# Fitting a minibinder to a host attachment protein

The binder covers a surface made of loops near the start of the target chain and a helix near its end. The loops carry hydrophobic and positively charged side chains, while the helix mixes charged residues with leucine and alanine. The target is a host attachment protein from Alphaproteobacteria, or possibly one domain of it.

Target sequence: MKIYGNCLVLVADGERARLFEERRRAGPLAEVSSQLGDLSPSGPMSSRHSGRVFDRFGHGSHTTGGPGPREKRERAFIKRLAERIDAIAASGDFDELVVMAPPHALGQLRQAFKAGTARRLTAAEPHNRLDCLPEEIAAVLRDLRLRSDATD

Starting minibinder, 93 residues: MLVVRADTRRAALEVYEALANLMDQLGGGAEELDLANDSYLAWRERGDSLDAQIVVRKGRVVVYLRIRDDDGRLSVDDARDLARALARRAANQ

Computed backbone of the complex, before any changes:
């Protein structure tokens, strides 16, 4: 007996990600975000918690160009996220990937995915869907697939 | 056998989804057929009993078929063959 494989739906931006599993095509989505593990950036500058000692240097004014700490954190987050999805793909646990993310994050993910993951990517939604209910994510997935049917 | 012709492809897909989700409640085996736009077979075996259900969507049309046999006359392989035949016929509509 062979059950066709799972679809994973990755919902992300540059800071957060959620992951859903569709165990059969057009079936209910189950959130499996725990499979992404800890994607928190490590070693950020202490900008977030520390009003303490070191603020008045003028050093980090960054009056000149170059990517700021936020952009670097986002790139690092996307790289770790893609590596996690690649690891899941290498285990052979899914046949199809759908990504829902704003265009910049989506482009970064496409560049970061290895060939095994990229081969499984069948559709993408270029919008941030992180605040959607699972039912709303299912509706987006349905629309993406109906557009694919139109090539008949 | 139930045949539904919905007003839109989205409505037909929603009918397909509802039927397929109900079919998951059989608690036995299941198989996607990868024919037509969407197709799904689910079954449950107990002793000589087989309950098999098939749902297929092509465009705006959804076809649902249930097969019951309590006498050991049909196997899951027979249900697969019927499901594939149904999916091919629906794809040719």

Structures and outcomes here are computed, not measured, so every statement about binding is a prediction drawn from a modeled interface. All substitutions are in the binder. Each mutant is made from the baseline, the best design so far, and compared with it.

## The loops around the target's R24

What does A20S/E31A, in helix 1 and strand 2, do to the starting design? The predicted effect is about neutral, and the baseline stays. S20 keeps alanine's backbone hydrogen bond to the target's R24 and adds another through its hydroxyl. Position 31 trades a faint touch on the target's I3 and Y4 for one on M1, and the binder's E32 stops resting against the target's R25. These small gains and losses may cancel.

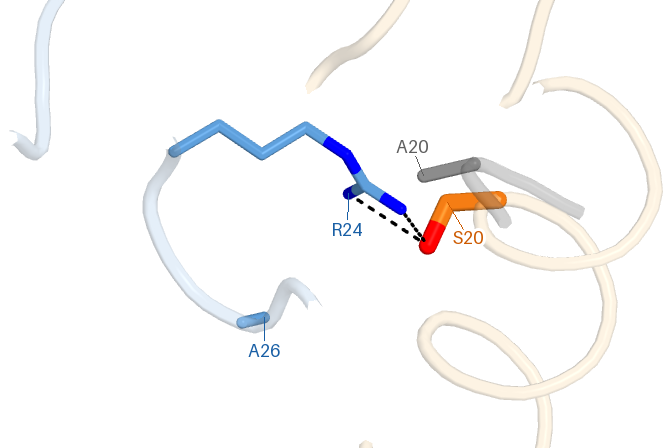
A20S is shown near the target's R24 and A26, with the old side chain gray, the new one orange and target residues blue. Only one of the repeated predictions is pictured each time, with dashes for its possible hydrogen bonds; the text goes by what most predictions agree on, which may be fewer bonds.

How does E32N/Y40F, in strands 2 and 3, fare? Predicted binding is stronger, and this mutant becomes the baseline. E32 lies against the target's Y4, R24 and R25 and hydrogen-bonds to the R25 backbone. N32 sits against G5, R24 and R25 and bonds to the backbones of both R23 and R25, plausibly because a short amide can both donate and accept hydrogen bonds. F40 keeps tyrosine's contact with the target's R24 and adds the hydrophobic I3.

Helix 1 also changes partners: the binder's E17 gains a salt bridge to the target's R24, and its R10 no longer sits near the like-charged R142. Neither substitution can be credited alone.

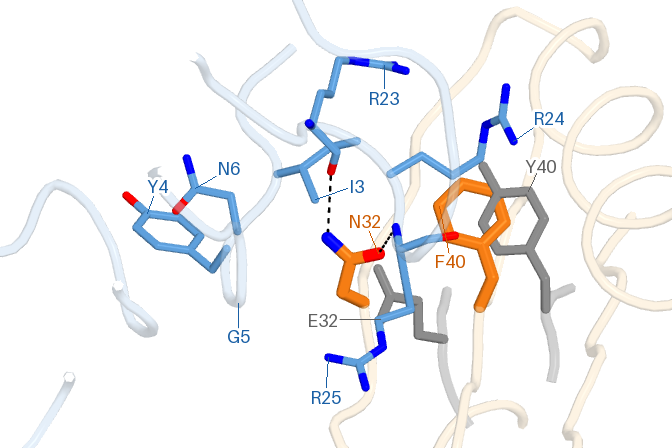
E32N/Y40F is shown with the target's I3, Y4, G5 and R23 to R25.

## The binder's sheet and the target's D149

What follows from N37H/F40Q, both in strand 3? The predicted effect is strongly negative, and the binder has no reliable placement. In the baseline, N37 links two parts of the target, with a backbone hydrogen bond to R25 and a hydrogen bond and close contact with D149. Histidine may not reproduce that geometry, and glutamine removes the aromatic ring lying against the target's I3 and R24.

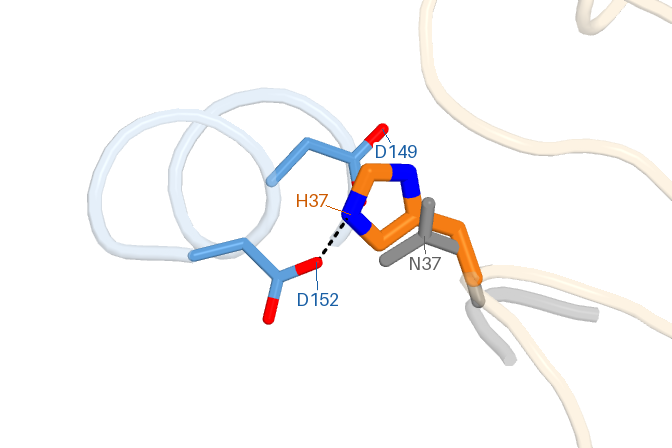
N37H is shown with the target's D149 and D152.

And E17Y/N32F, in helix 1 and strand 2? Predicted binding is much weaker, with no dependable model of the complex. Tyrosine cannot make E17's salt bridge to the target's R24. Phenylalanine cannot make N32's side-chain hydrogen bonds to the backbones of the target's R23 and R25, and may be too large for the space beside G5.

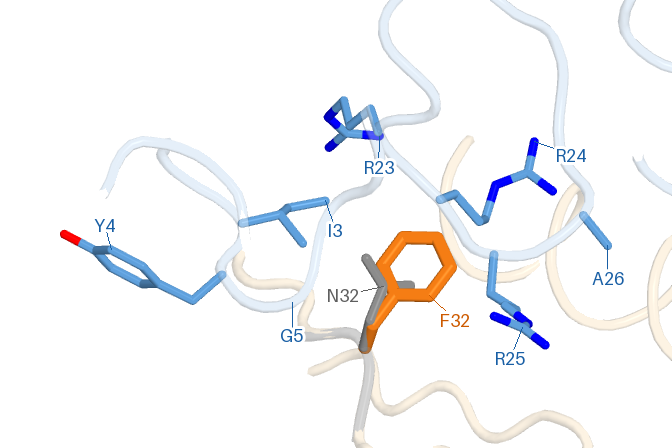
N32F, laid onto the earlier design's pose, is shown among the target's I3 to G5 and R23 to A26.

Where does R57N/K58R, in strand 4, lead? It leads to far weaker predicted binding and an uncertain binding mode. The baseline's R57 forms a salt bridge with the target's D149, which a short, neutral asparagine cannot replace. K58 only grazes the target's D152, and arginine keeps its charge, so position 57 is the likelier cause.

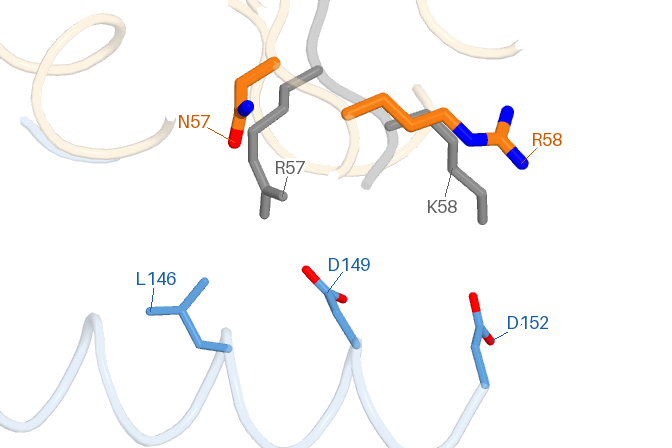
R57N/K58R is shown beside the target's L146, D149 and D152.

## Helix 1 and the neighboring strands

What happens with A20G/A30F, in helix 1 and strand 2? The predicted effect is negative. Position 20 only brushes the target's R24 as either residue, though glycine generally makes a helix less stable. A30 rests against the target's I3, whereas F30 lies against R24. The binder's F40 loses its contact with that arginine, and its E17 switches its salt bridge from there to the target's R142. The added ring may be displacing R24's other partners.

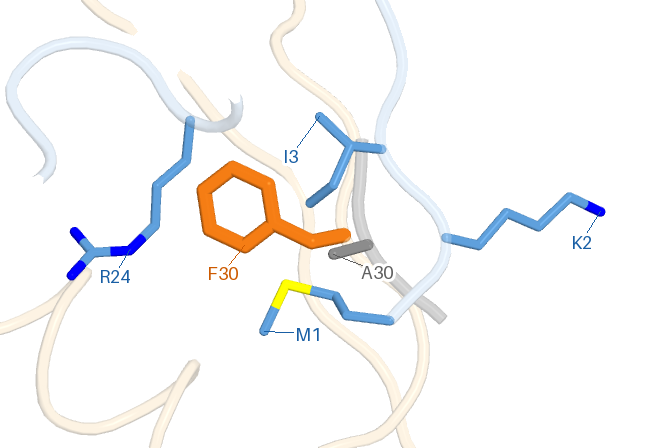
A30F is shown with the target's M1, K2, I3 and R24.

How does A20Y/N37R, in helix 1 and strand 3, compare? Predicted binding is much weaker, and the model cannot place the binder with confidence. Tyrosine adds bulk where alanine just reaches the target's R24. Arginine could in principle pair with the target's D149, but it is far longer than the asparagine bonded there and brings positive charge near the target's R25. Crowding at either site could be responsible.

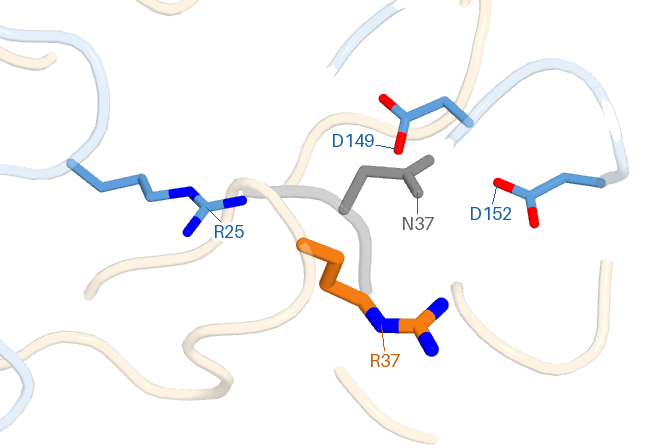
N37R, laid onto the earlier design's pose, is shown with the target's R25, D149 and D152.

What comes of R9M/N21Y, both in helix 1? The predicted effect is positive, and both substitutions pass into a new baseline. R9 hydrogen-bonds to the backbone of the target's L146 and contacts L146 and A150. M9 gives up the bond but nestles against L146, D149 and A150. Y21 likewise drops asparagine's hydrogen bond to the target's R24 while staying against its side chain.

A flexible, nonpolar methionine seems suited to a leucine and alanine patch, and aromatic rings often lie favorably against arginine. The gain belongs to the pair.

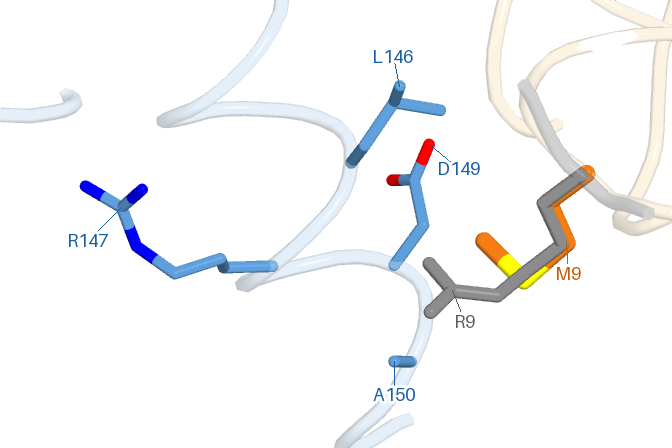
R9M is shown against the target's L146, R147, D149 and A150.

What about L13W/N37W, in helix 1 and strand 3? Predicted binding becomes far weaker, and no trustworthy arrangement emerges. The baseline's L13 fits against the target's R142 and L146, while N37 bonds to the target's R25 and D149. Tryptophan may overfill either space, and it is a poor match for asparagine's hydrogen-bonding pattern.

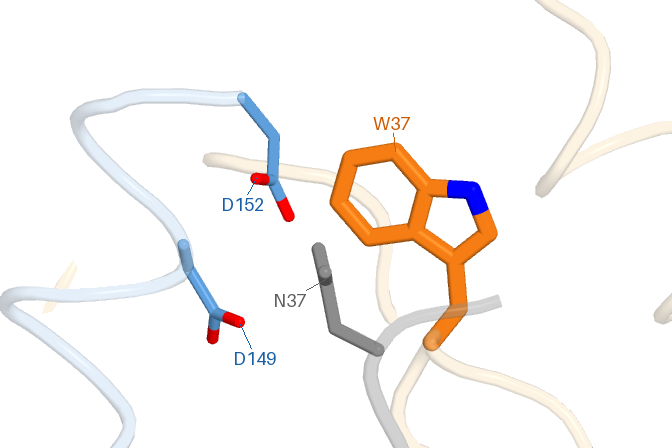
N37W, laid onto the earlier design's pose, is shown near the target's D149 and D152.

Which way does Y21D/F40Y, in helix 1 and strand 3, move the prediction? The predicted effect is strongly negative. D21 forms a salt bridge with the target's R24 in place of tyrosine's close packing. Y40 stays against R24 but loses phenylalanine's contact with the target's I3. The binder's A30 also leaves I3, and its N32 no longer rests against the target's R25. The new charge pair apparently does not make up for the lost packing.

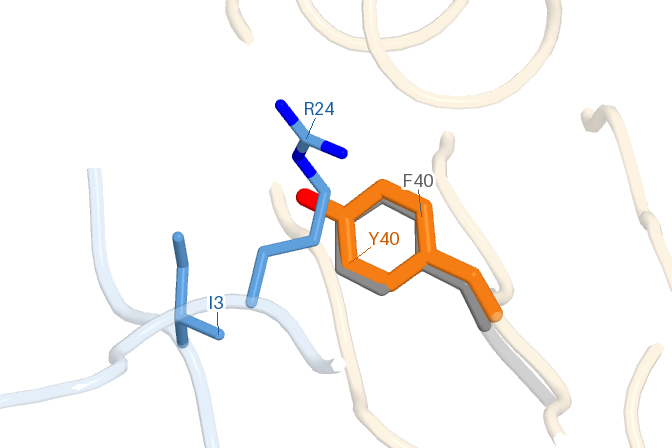
F40Y is shown with the target's I3 and R24.

What is the result of N32P/N37D/F40Y, across strands 2 and 3? Predicted binding is much weaker, and the binder's position is unresolved. In the baseline, N32 pairs backbone to backbone with the target's Y4 and also bonds to the backbones of G5, R23 and R25. Proline has neither a backbone NH nor a side-chain amide to sustain this network. D37 would put negative charge beside the target's D149, and Y40 adds a hydroxyl near the target's I3. Their separate effects are unknown.

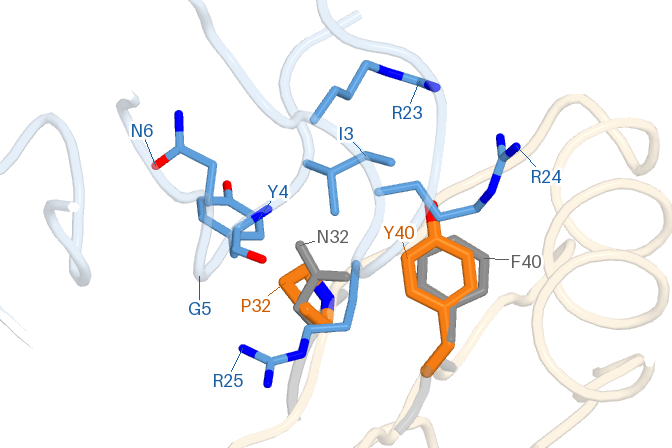
N32P/F40Y, laid onto the earlier design's pose, is shown with the target's I3 to N6 and R23 to R25.

## The charged and hydrophobic face of the target's helix

How does the design respond to M9Q/R57E, in helix 1 and strand 4? The predicted effect is large and negative, with no credible docking. Glutamine puts a polar tip where M9 lies against the target's L146, D149 and A150. E57 would turn the salt bridge with the target's D149 into a repulsion. Together with the earlier mutant containing R57N, this suggests that the positive charge matters.

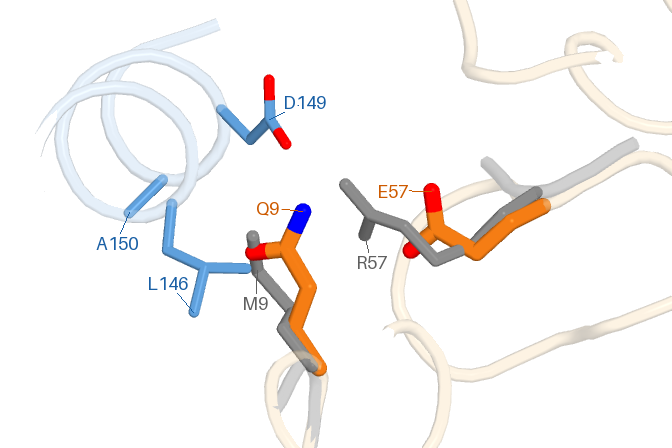
M9Q/R57E, laid onto the earlier design's pose, is shown with the target's L146, D149 and A150.

What does R10I/E17K, both in helix 1, bring? Predicted binding is far weaker, and the modeled complex is unreliable. Isoleucine might preserve R10's contact with the target's L146, but not its salt bridge to D143. Lysine replaces E17's attraction to the target's R24 with a like charge. Losing either charge pair could explain the result.

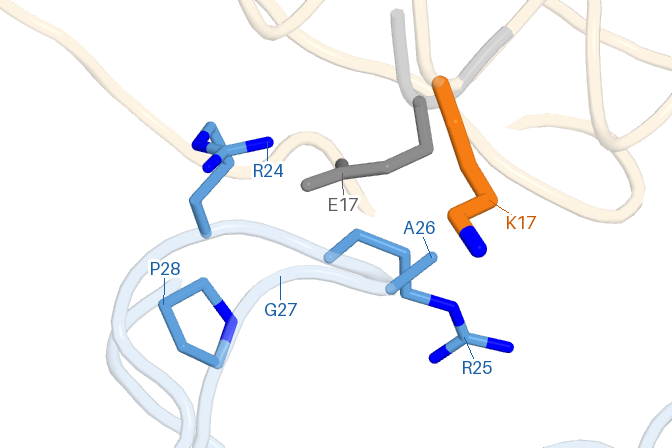
E17K is shown beside the target's loop from R24 to P28.

## The edge along the target's first residues

What of D34G/F40Y/V63L, in a loop, strand 3 and strand 5? Predicted binding is stronger, and all three substitutions enter the baseline. Positions 34 and 63 make no lasting contact with the target before or after, and Y40 keeps the target's R24 but lets go of I3. The new contacts arise elsewhere: the binder's D24 and A30 settle against the target's M1, and A30 gains a backbone hydrogen bond with the target's K2.

Glycine's flexibility or leucine's packing within the binder may help strand 2 line up, though the contacts do not establish a cause. Tyrosine is evidently tolerated at 40 here, which points toward its companion substitutions in the earlier mutants containing F40Y.

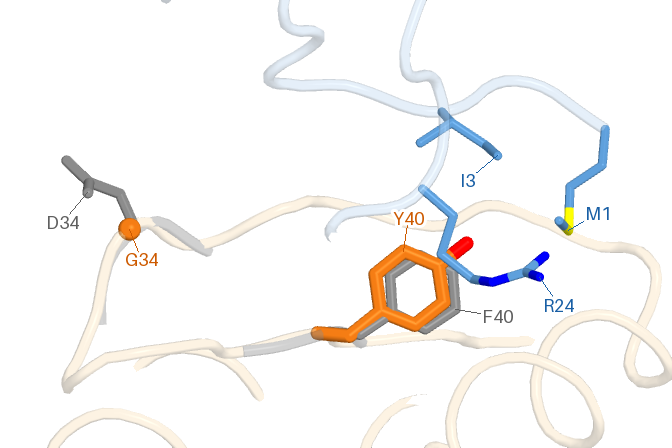
D34G/F40Y is shown with the target's M1, I3 and R24.

How does A18R/E31N, in helix 1 and strand 2, turn out? The predicted effect is negative. Position 18 has no consistent target contact as either residue. E31 simply rests against the target's Y4, whereas N31 bonds to the backbones of Y4, R23 and R25 and lies against G5, R24 and R25. These closely resemble N32's contacts in the baseline, suggesting that the strand slips by one residue. The binder's D24 and A30 lose the target's M1, and its Y21 loses the target's R24.

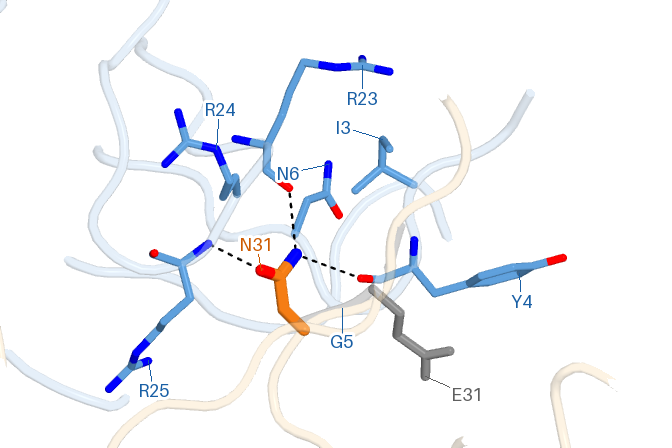
E31N is shown with the target's I3 to N6 and R23 to R25, with the old binder laid onto the new pose.

What happens when the pair is E17A/E31N? Predicted binding is weaker. Alanine removes E17's salt bridge to the target's R24 and only skims A26. N31 again moves from simple contact with the target's Y4 into the site between G5, R24 and R25. The binder's Y16 gains a hydrogen bond to the target's R25 backbone and A30 leans on the target's Y4, but the M1 contacts and the backbone bond to K2 disappear.

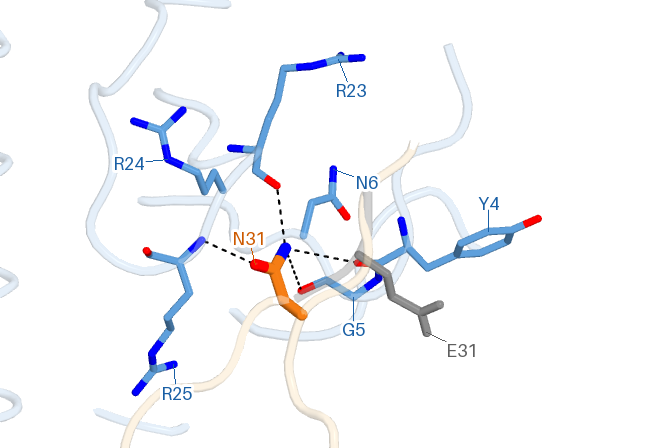
E31N is shown among the target's Y4 to N6 and R23 to R25, with the old binder laid onto the new pose.

And E31N/D81E, in strand 2 and helix 2? The predicted effect is negative. Position 81 stays clear of the target, while N31 once more bonds to the backbones of the target's Y4, R23 and R25. The binder's D24 gains a salt bridge to the target's R23, but the M1 contacts go, as does the binder's Y21 contact with the target's R24. E31N is never tested alone, yet the same pattern with three different partners suggests that it costs the contacts at the target's first residue.

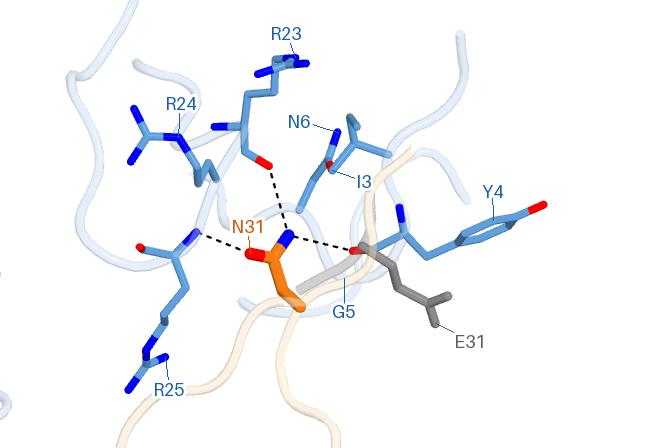
E31N is shown beside the target's I3 to N6 and R23 to R25, with the old binder laid onto the new pose.

## What this target wants from a binder

The best design carries R9M/N21Y/E32N/D34G/V63L, with position 40 back at its original tyrosine. Its predicted binding is much stronger than the starting design's, and its interface is modeled with confidence.

Final sequence: MLVVRADTMRAALEVYEALAYLMDQLGGGAENLGLANDSYLAWRERGDSLDAQIVVRKGRVVLYLRIRDDDGRLSVDDARDLARALARRAANQ

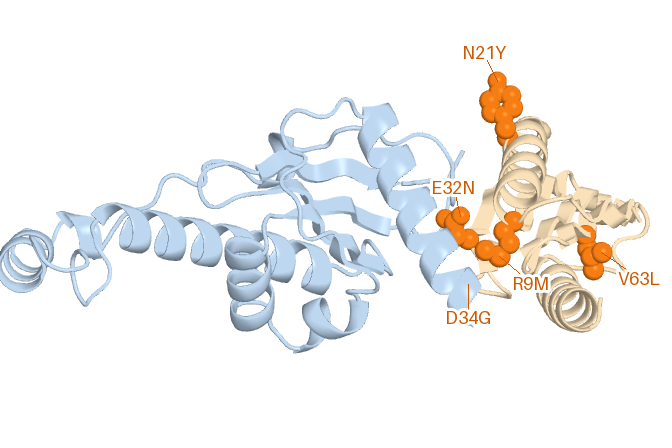
The whole final complex is shown with the target pale blue, the binder pale orange and the side chains that differ from the start as orange spheres.

Against the target's helix, the predictions favor medium-sized nonpolar side chains, the binder's M9 and L13, around L146. Beside them, positive charges at binder positions 10 and 57 meet the target's D143 and D149, and a compact, neutral N37 links the target's D149 to its R25.

Around the target's R24, the favored arrangement combines acidic residues at binder positions 17 and 24, aromatic rings at 21 and 40, and a small residue at 20. Along the target's first residues, it is a well-aligned strand, with a small A30 and with N32 bonding to the backbones of both loops.

The predictions argue against bulky residues at binder positions 13, 20, 30, 32 and 37, proline at 32, aspartate at 21, asparagine at 31, and removing or reversing the charges at 10, 17 and 57. Each of these comes from mutants with several substitutions, so each is an inference. Across the series, keeping the packing and strand alignment appears to count for more than adding a single hydrogen bond or salt bridge.